# Nanobody mutations at a Roadblock/LAMTOR2 domain surface

The site on this bacterial Roadblock/LAMTOR2 domain-containing protein posed a mixed chemical problem. Nonpolar groups on helices, strands and loops lay beside carboxylates and exposed backbone, so a binder had to cover greasy surface without stranding polar atoms. Every structure and effect on binding described here was computed, not measured.

Target sequence: MDENVLATVRRLPGVRSAHLLTPLTSVAGLGDLEASQLSLLSALVGALGQASEGTGVGALSEAMIEGLNGSIVARSLGEDIGAIVVTEAKANLGLIRLELRKLPRSSP

Starting nanobody: QVQLVESGGGLVQAGGSLRLSCAASGSSGLFFNLGWYRQAPGKQRELVAAIIAGIDINYADSVKGRFTLSRDNAKNTVYLQMNSLKPEDTAVYYCNVASFRTYWGQGTQVTVSS

Folding the sequences together gives this model.
Amino acid sequence: MDENVLATVRRLPGVRSAHLLTPLTSVAGLGDLEASQLSLLSALVGALGQASEGTGVGALSEAMIEGLNGSIVARSLGEDIGAIVVTEAKANLGLIRLELRKLPRSSP
Amino acid sequence: QVQLVESGGGLVQAGGSLRLSCAASGSSGLFFNLGWYRQAPGKQRELVAAIIAGIDINYADSVKGRFTLSRDNAKNTVYLQMNSLKPEDTAVYYCNVASFRTYWGQGTQVTVSS
Repeated sequence: MDENVLATVRRLPGVRSAHLLTPLTSVAGLGDLEASQLSLLSALVGALGQASEGTGVGALSEAMIEGLNGSIVARSLGEDIGAIVVTEAKANLGLIRLELRKLPRSSP
Repeated sequence: QVQLVESGGGLVQAGGSLRLSCAASGSSGLFFNLGWYRQAPGKQRELVAAIIAGIDINYADSVKGRFTLSRDNAKNTVYLQMNSLKPEDTAVYYCNVASFRTYWGQGTQVTVSS
């Protein structure tokens, strides 16, 4: 899966960046997040996934962080790949989440 | 697909030392949420040491001061230095990486003889 799958999401109004993630590190993306920022978000996703599995909720499908100036949406795209999207405060999160659901999923 | 491979296990006398390695394939980068777990026969798998959020390292009380977790990001490898080993440390040791889901290696056997 290459970063071109994120182009539609990146072009949505209010999307500042969209990146693919693997379990070990971030991969290429579209936007202005620095490597250290992506590393921190990747670590946060891992902590949430561990907590989700440890409590019996299961593998993490989606997480959202709402800040004063925007939001972060993390969504699994299948086995080894997920997406991180960073938005402005006025972005349409419903539309962004819908478009993320349309992305091709990594299959076994 | 991400794969984790543990190595460095073996047979050692009580009081001895071993260093376990967990190597990741499939990408390069930082280990954000990696843990070492162990499972003795007939027991549940238990946490031994973990890196949380890429910076915090937690140890089980039973290993504090004896085990040290470290990493080499250039090699995509995390190490568990085990000193002052005791027979009760005998177990299969597994490494685990957490993302949207968790990933486990195949395990490496550590046997500590009295």

Numbering is sequential along each chain, without an antibody scheme. All mutations were in the binder, and each mutant was built on and compared with the incumbent, the best design so far.

## 1. F32->V

F32 in CDR1 packed against target L24, T25, S39 and S42. Carrying F32->V, the binder was predicted to attach more firmly, and it became the incumbent. Valine kept the last three contacts and formed a backbone-to-backbone hydrogen bond with target L24, perhaps because a smaller side chain let the main chains approach.

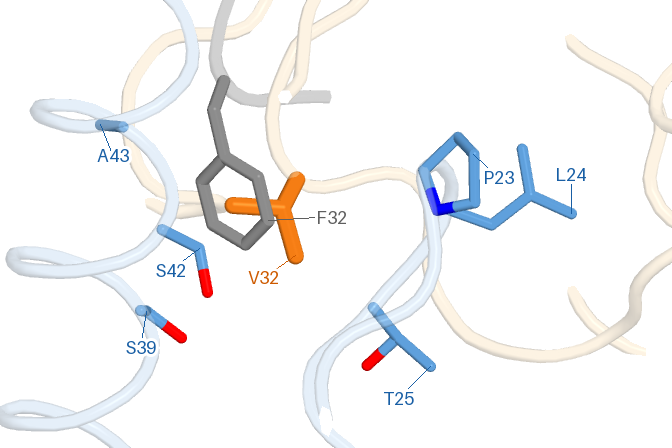
F32->V near target L24, T25, S39 and S42, with the old side chain gray, the new one orange and target residues blue. Here and below, any dashes link polar atoms that lie close in one sampled model; the text counts only contacts that most of the models share.

## 2. A53->G and S99->G

A53 in CDR2 grazed target S39, L40 and A43, while S99 in CDR3 rested on target P23. The substitutions reduced predicted affinity and were discarded. Both glycines made only glancing contacts, and binder V2, A24 and T102 lost packing. Greater loop flexibility may have contributed.

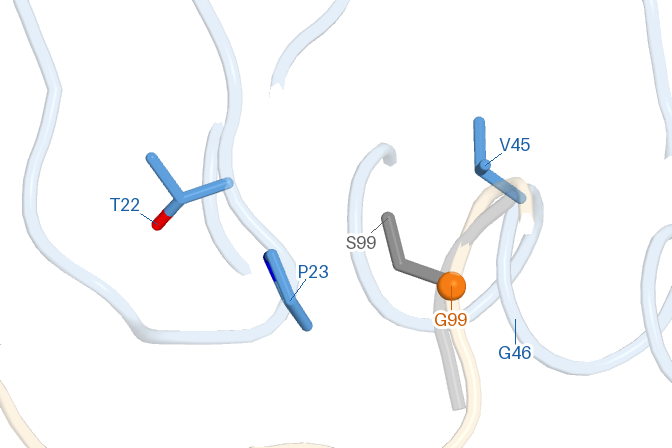
S99->G near target T22, P23, V45 and G46.

## 3. A98->P and S99->F

In CDR3, A98 lay against target G46 and Q50, and S99 against target P23. With A98->P and S99->F, the modelled grip tightened, and both were carried forward. Proline kept alanine's contacts, while phenylalanine reached target L21, T22, P23 and I81. The ring plausibly buried nonpolar surface and proline may have stiffened the loop, but their contributions were not separated here.

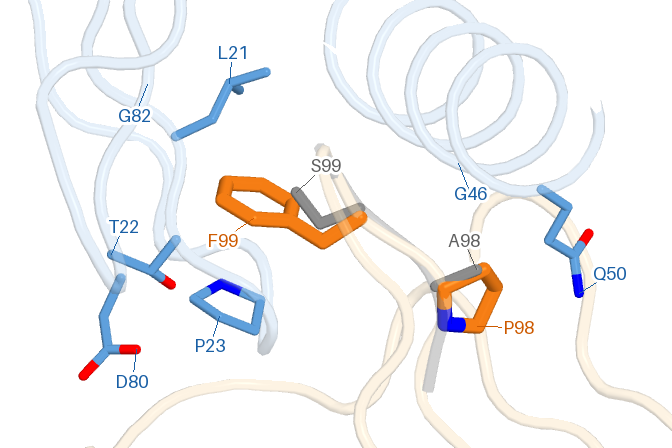
A98->P and S99->F near target L21, T22, P23, G46 and Q50.

## 4. A53->G

A53, lightly touching target S39, L40 and A43, was now mutated alone. The computed interaction roughly kept the strength of the incumbent, which stayed in place. Glycine still brushed target S39 and A43. The methyl group seemed dispensable, suggesting that S99->G had been the costlier mutation in mutant 2.

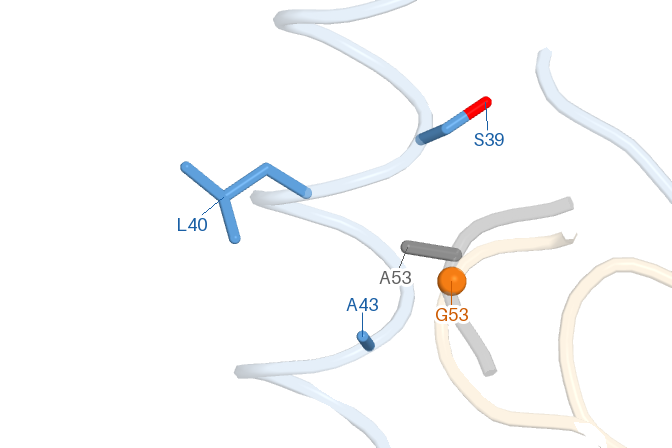
A53->G near target S39, L40 and A43.

## 5. N33->G

N33 in CDR1 packed on the target helix at A43. With N33->G, the binder was expected to attach less firmly and was set aside. Glycine held no steady contact, and binder Y103 lost its hydrogen bond to target D80. New backbone bonds from CDR1 to target P23 and T25 apparently did not compensate.

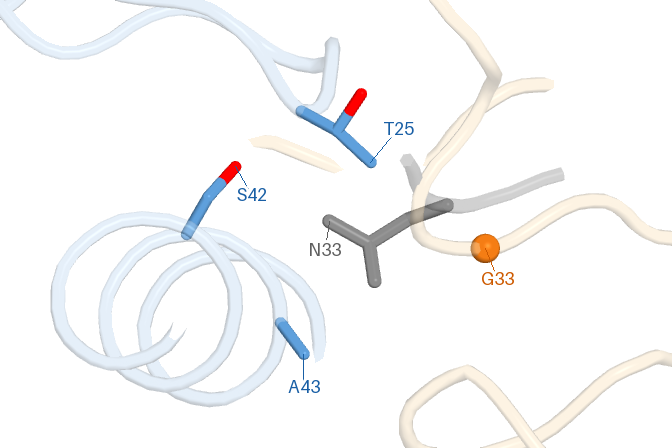
N33->G near target T25, S42 and A43.

## 6. S27->E and F99->M

S27 in CDR1 touched target L24, and F99 covered target L21, T22, P23 and I81. The substitutions sharply reduced predicted affinity and were dropped. Methionine reached the same four residues, glutamate barely met target T22 and L24, and binder Y103 lost its bond to target D80. Either the added charge or the loss of a rigid ring could have been responsible.

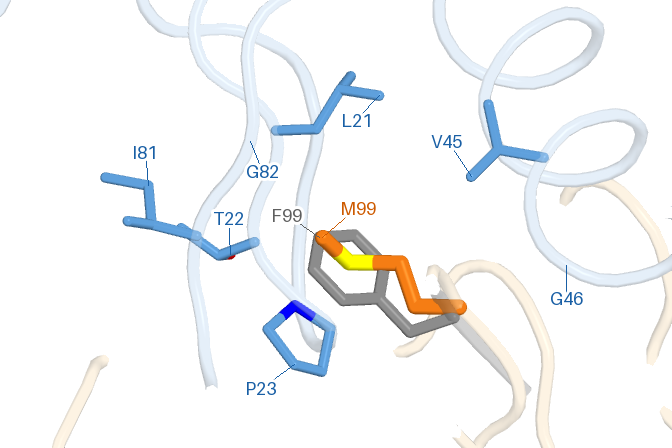
F99->M near target L21, T22, P23 and I81.

## 7. F99->N

F99, spanning target L21 through P23 and I81, was next altered alone. The modelled grip loosened greatly, and phenylalanine was retained. Asparagine packed only on target P23; its short polar amide was probably a poor match for this largely nonpolar patch.

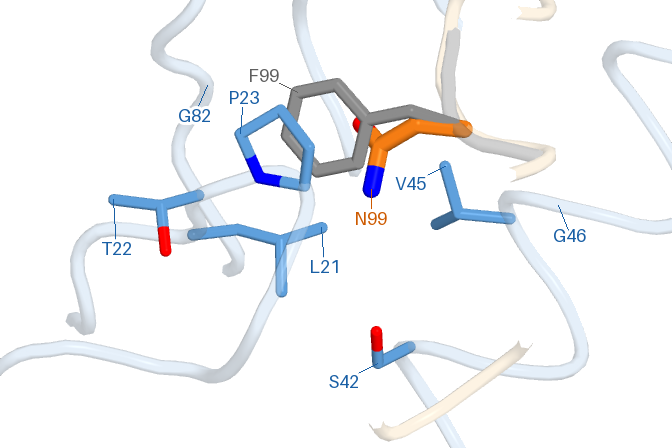
F99->N near target L21, T22 and P23.

## 8. S28->N

S28 in CDR1 skimmed target L24. The interaction of the S28->N mutant was predicted to be about as strong as that of the incumbent, which was kept. Asparagine found no lasting partner, consistent with a position at the edge of the interface.

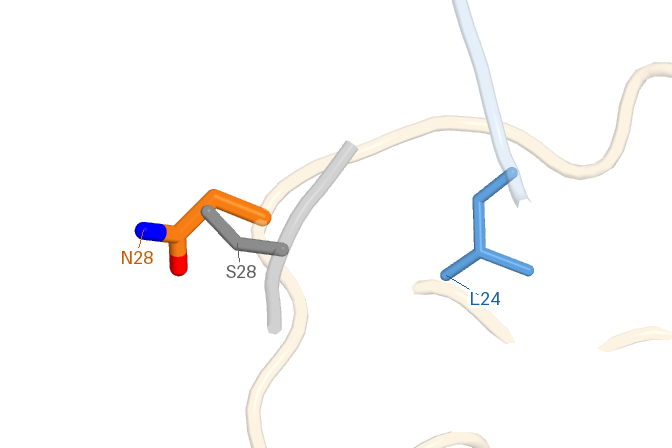
S28->N near target L24.

## 9. G29->D and R101->A

G29 in CDR1 lay just within reach of target L24, and R101 in CDR3 of target E53, A59 and E79. Carrying both mutations, the binder was predicted to attach far less firmly and was rejected. No reliable pose emerged, so new contacts could not be assigned. Both changes made the binder more negative toward a site bearing carboxylates, one possible cause; losing glycine's backbone freedom was another.

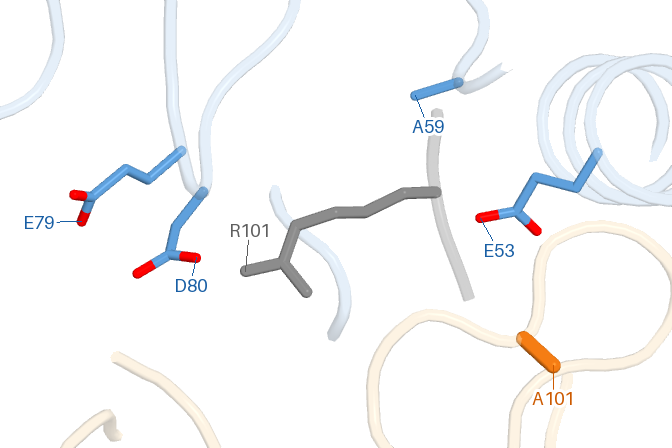
R101->A near target E53, A59, E79 and D80, with the mutant superimposed on the earlier design's pose.

## 10. L30->V and I52->T

L30 in CDR1 brushed target L24 and T25, and I52 in CDR2 brushed target A43. The substitutions enhanced predicted affinity, giving a new incumbent. Valine remained marginal, threonine made no stable contact, and binder framework residue N76 gained packing on target L24. These small shifts did not clearly explain the gain, and neither mutation could be credited alone.

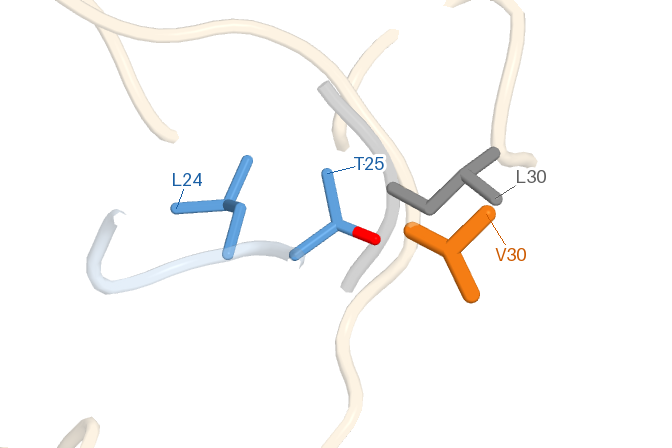
L30->V near target L24 and T25.

## 11. G29->L

G29 sat at the fringe of target L24 and T25. When it became leucine, the computed grip loosened greatly, and the mutation was abandoned. Leucine only grazed target L24, which lost binder N76 but gained binder V2 and V97. The contacts left the large drop unexplained, although a loop shape requiring glycine would fit both this mutant and mutant 9.

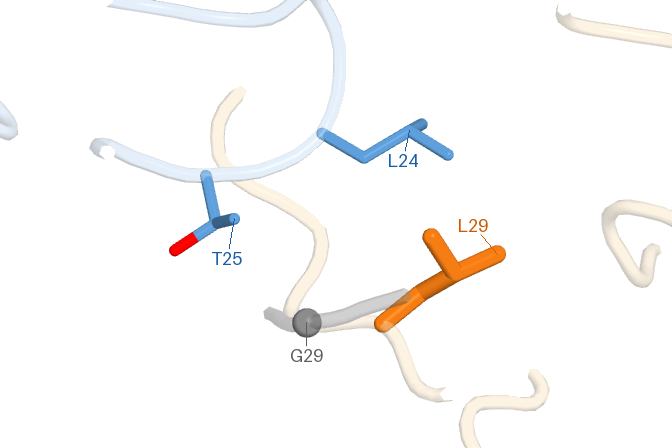
G29->L near target L24 and T25.

## 12. Y103->L

Y103 in CDR3 packed on target P23 and D80 and hydrogen-bonded to the latter. The modelled interaction of Y103->L approximately matched the incumbent's, and tyrosine stayed. Leucine kept only the P23 contact, suggesting that the bond to target D80 added little and that its loss alone did not explain mutants 5 and 6.

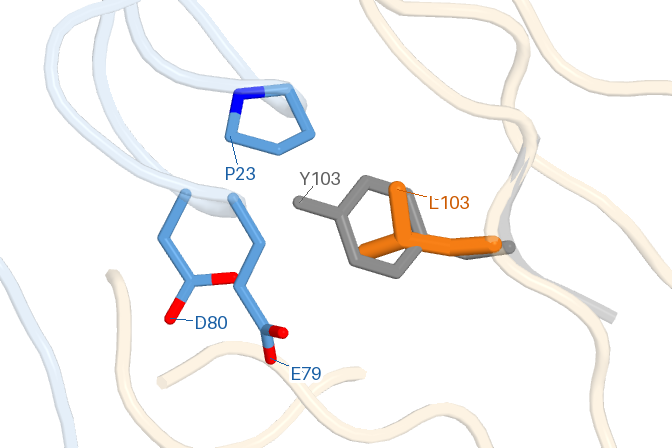
Y103->L near target P23, E79 and D80.

## 13. F99->S

F99, which contacted target L21, T22, P23 and I81, was returned to serine with binder P98 still present. This mutant was expected to attach less firmly and was not kept. Contact shrank to target P23, supporting a role for the ring in mutant 3. The contacts did not show why serine cost less than asparagine had.

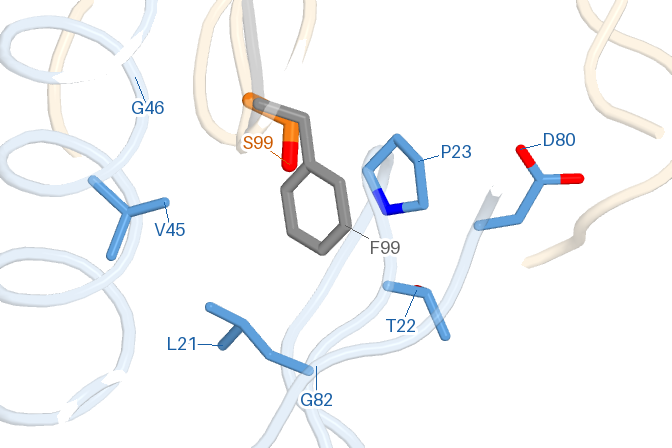
F99->S near target L21, T22 and P23.

## 14. F31->Y and F100->I

F31 in CDR1 packed on target L24. F100 in CDR3 nestled among target V45, L60, A74, R75, S76 and G82, with a backbone-to-backbone hydrogen bond to L60. The substitutions greatly reduced predicted affinity and were discarded. Tyrosine preserved its contact, whereas isoleucine touched only target L60 and S76 and lost the bond. An underfilled pocket was the likelier cause, though F100->I was not tested alone.

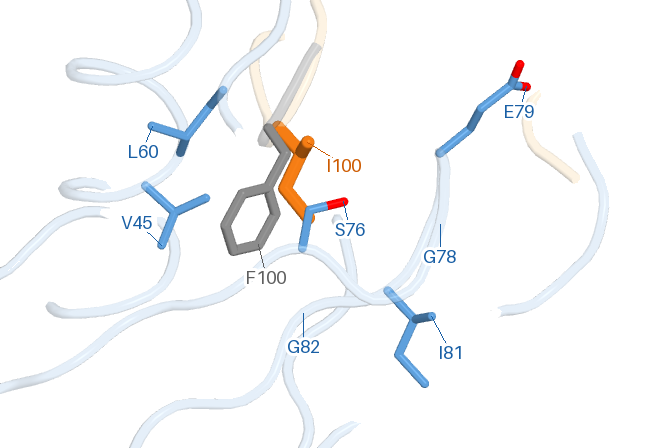
F100->I near target V45, L60, S76 and G82.

## 15. N33->T and T102->R

N33 packed on target A43 and hydrogen-bonded to the backbone of target S42. T102 in CDR3 bonded to target E53 through both backbone and side chain. Altered at both positions, the binder had a looser modelled grip and was set aside. Threonine barely reached target A43, while arginine packed on target Q50 and E53 and formed a salt bridge with E53. The ion pair apparently failed to offset the hydrogen bonds lost at the two positions.

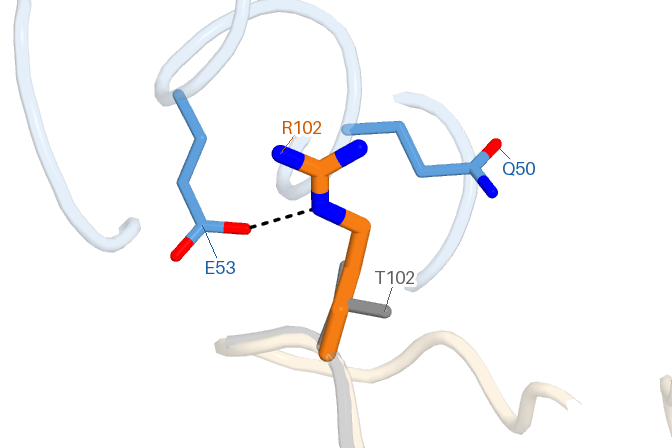
T102->R near target Q50 and E53.

## 16. S28->G and F99->D

S28 lightly touched target L24 and T25, and F99 packed on target L21, T22, P23 and I81. The predicted interaction lost much of its strength against the incumbent, which was retained. No dependable pose was obtained. A carboxylate on a nonpolar patch near target E79 and D80 was probably unfavorable, although the glycine may also have contributed.

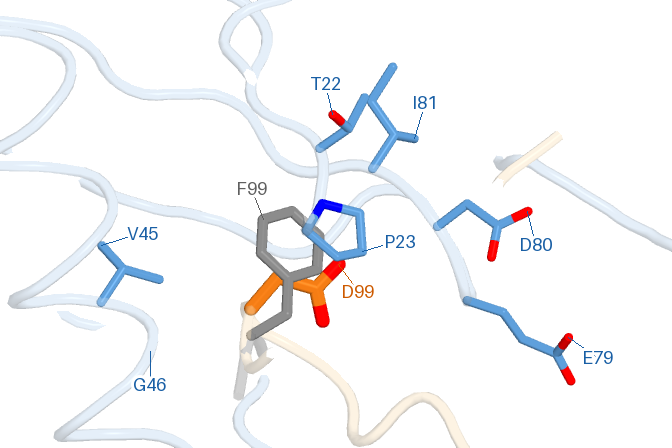
F99->D near target T22, P23, E79, D80 and I81.

## What the predictions favored

The best design was mutant 10, combining L30->V, F32->V, I52->T, A98->P and S99->F. It was predicted to bind far better than the starting nanobody, with moderate confidence in the modelled interface.

Final nanobody: QVQLVESGGGLVQAGGSLRLSCAASGSSGVFVNLGWYRQAPGKQRELVAAITAGIDINYADSVKGRFTLSRDNAKNTVYLQMNSLKPEDTAVYYCNVPFFRTYWGQGTQVTVSS

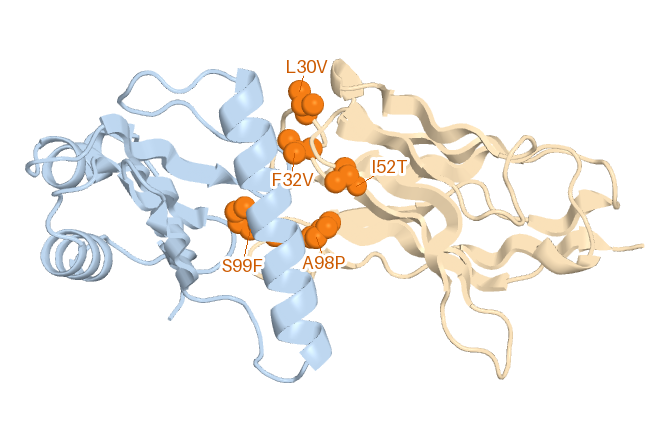
The final complex, with the target pale blue, the binder pale orange and side chains differing from the start as orange spheres.

The predictions favored an interface built on adjacent CDR3 aromatic rings following binder P98: F99 over target L21, T22, P23 and I81, and F100 in the pocket around target V45 and L60. In CDR1, they favored compact V32, its backbone bonded to target L24, along with N33 against target S42 and A43, and glycine at 29. Binder T102 supplied hydrogen bonds to target E53. Binder positions 28, 53 and 103 each tolerated the single mutation tested there.

The clearest changes to avoid were small or polar residues at binder position 99, bulk at 29, and removal of the side chain at 33. Nonaromatic hydrophobic residues at 99 or 100 and added carboxylates were also disfavored, although that evidence came only from double mutants.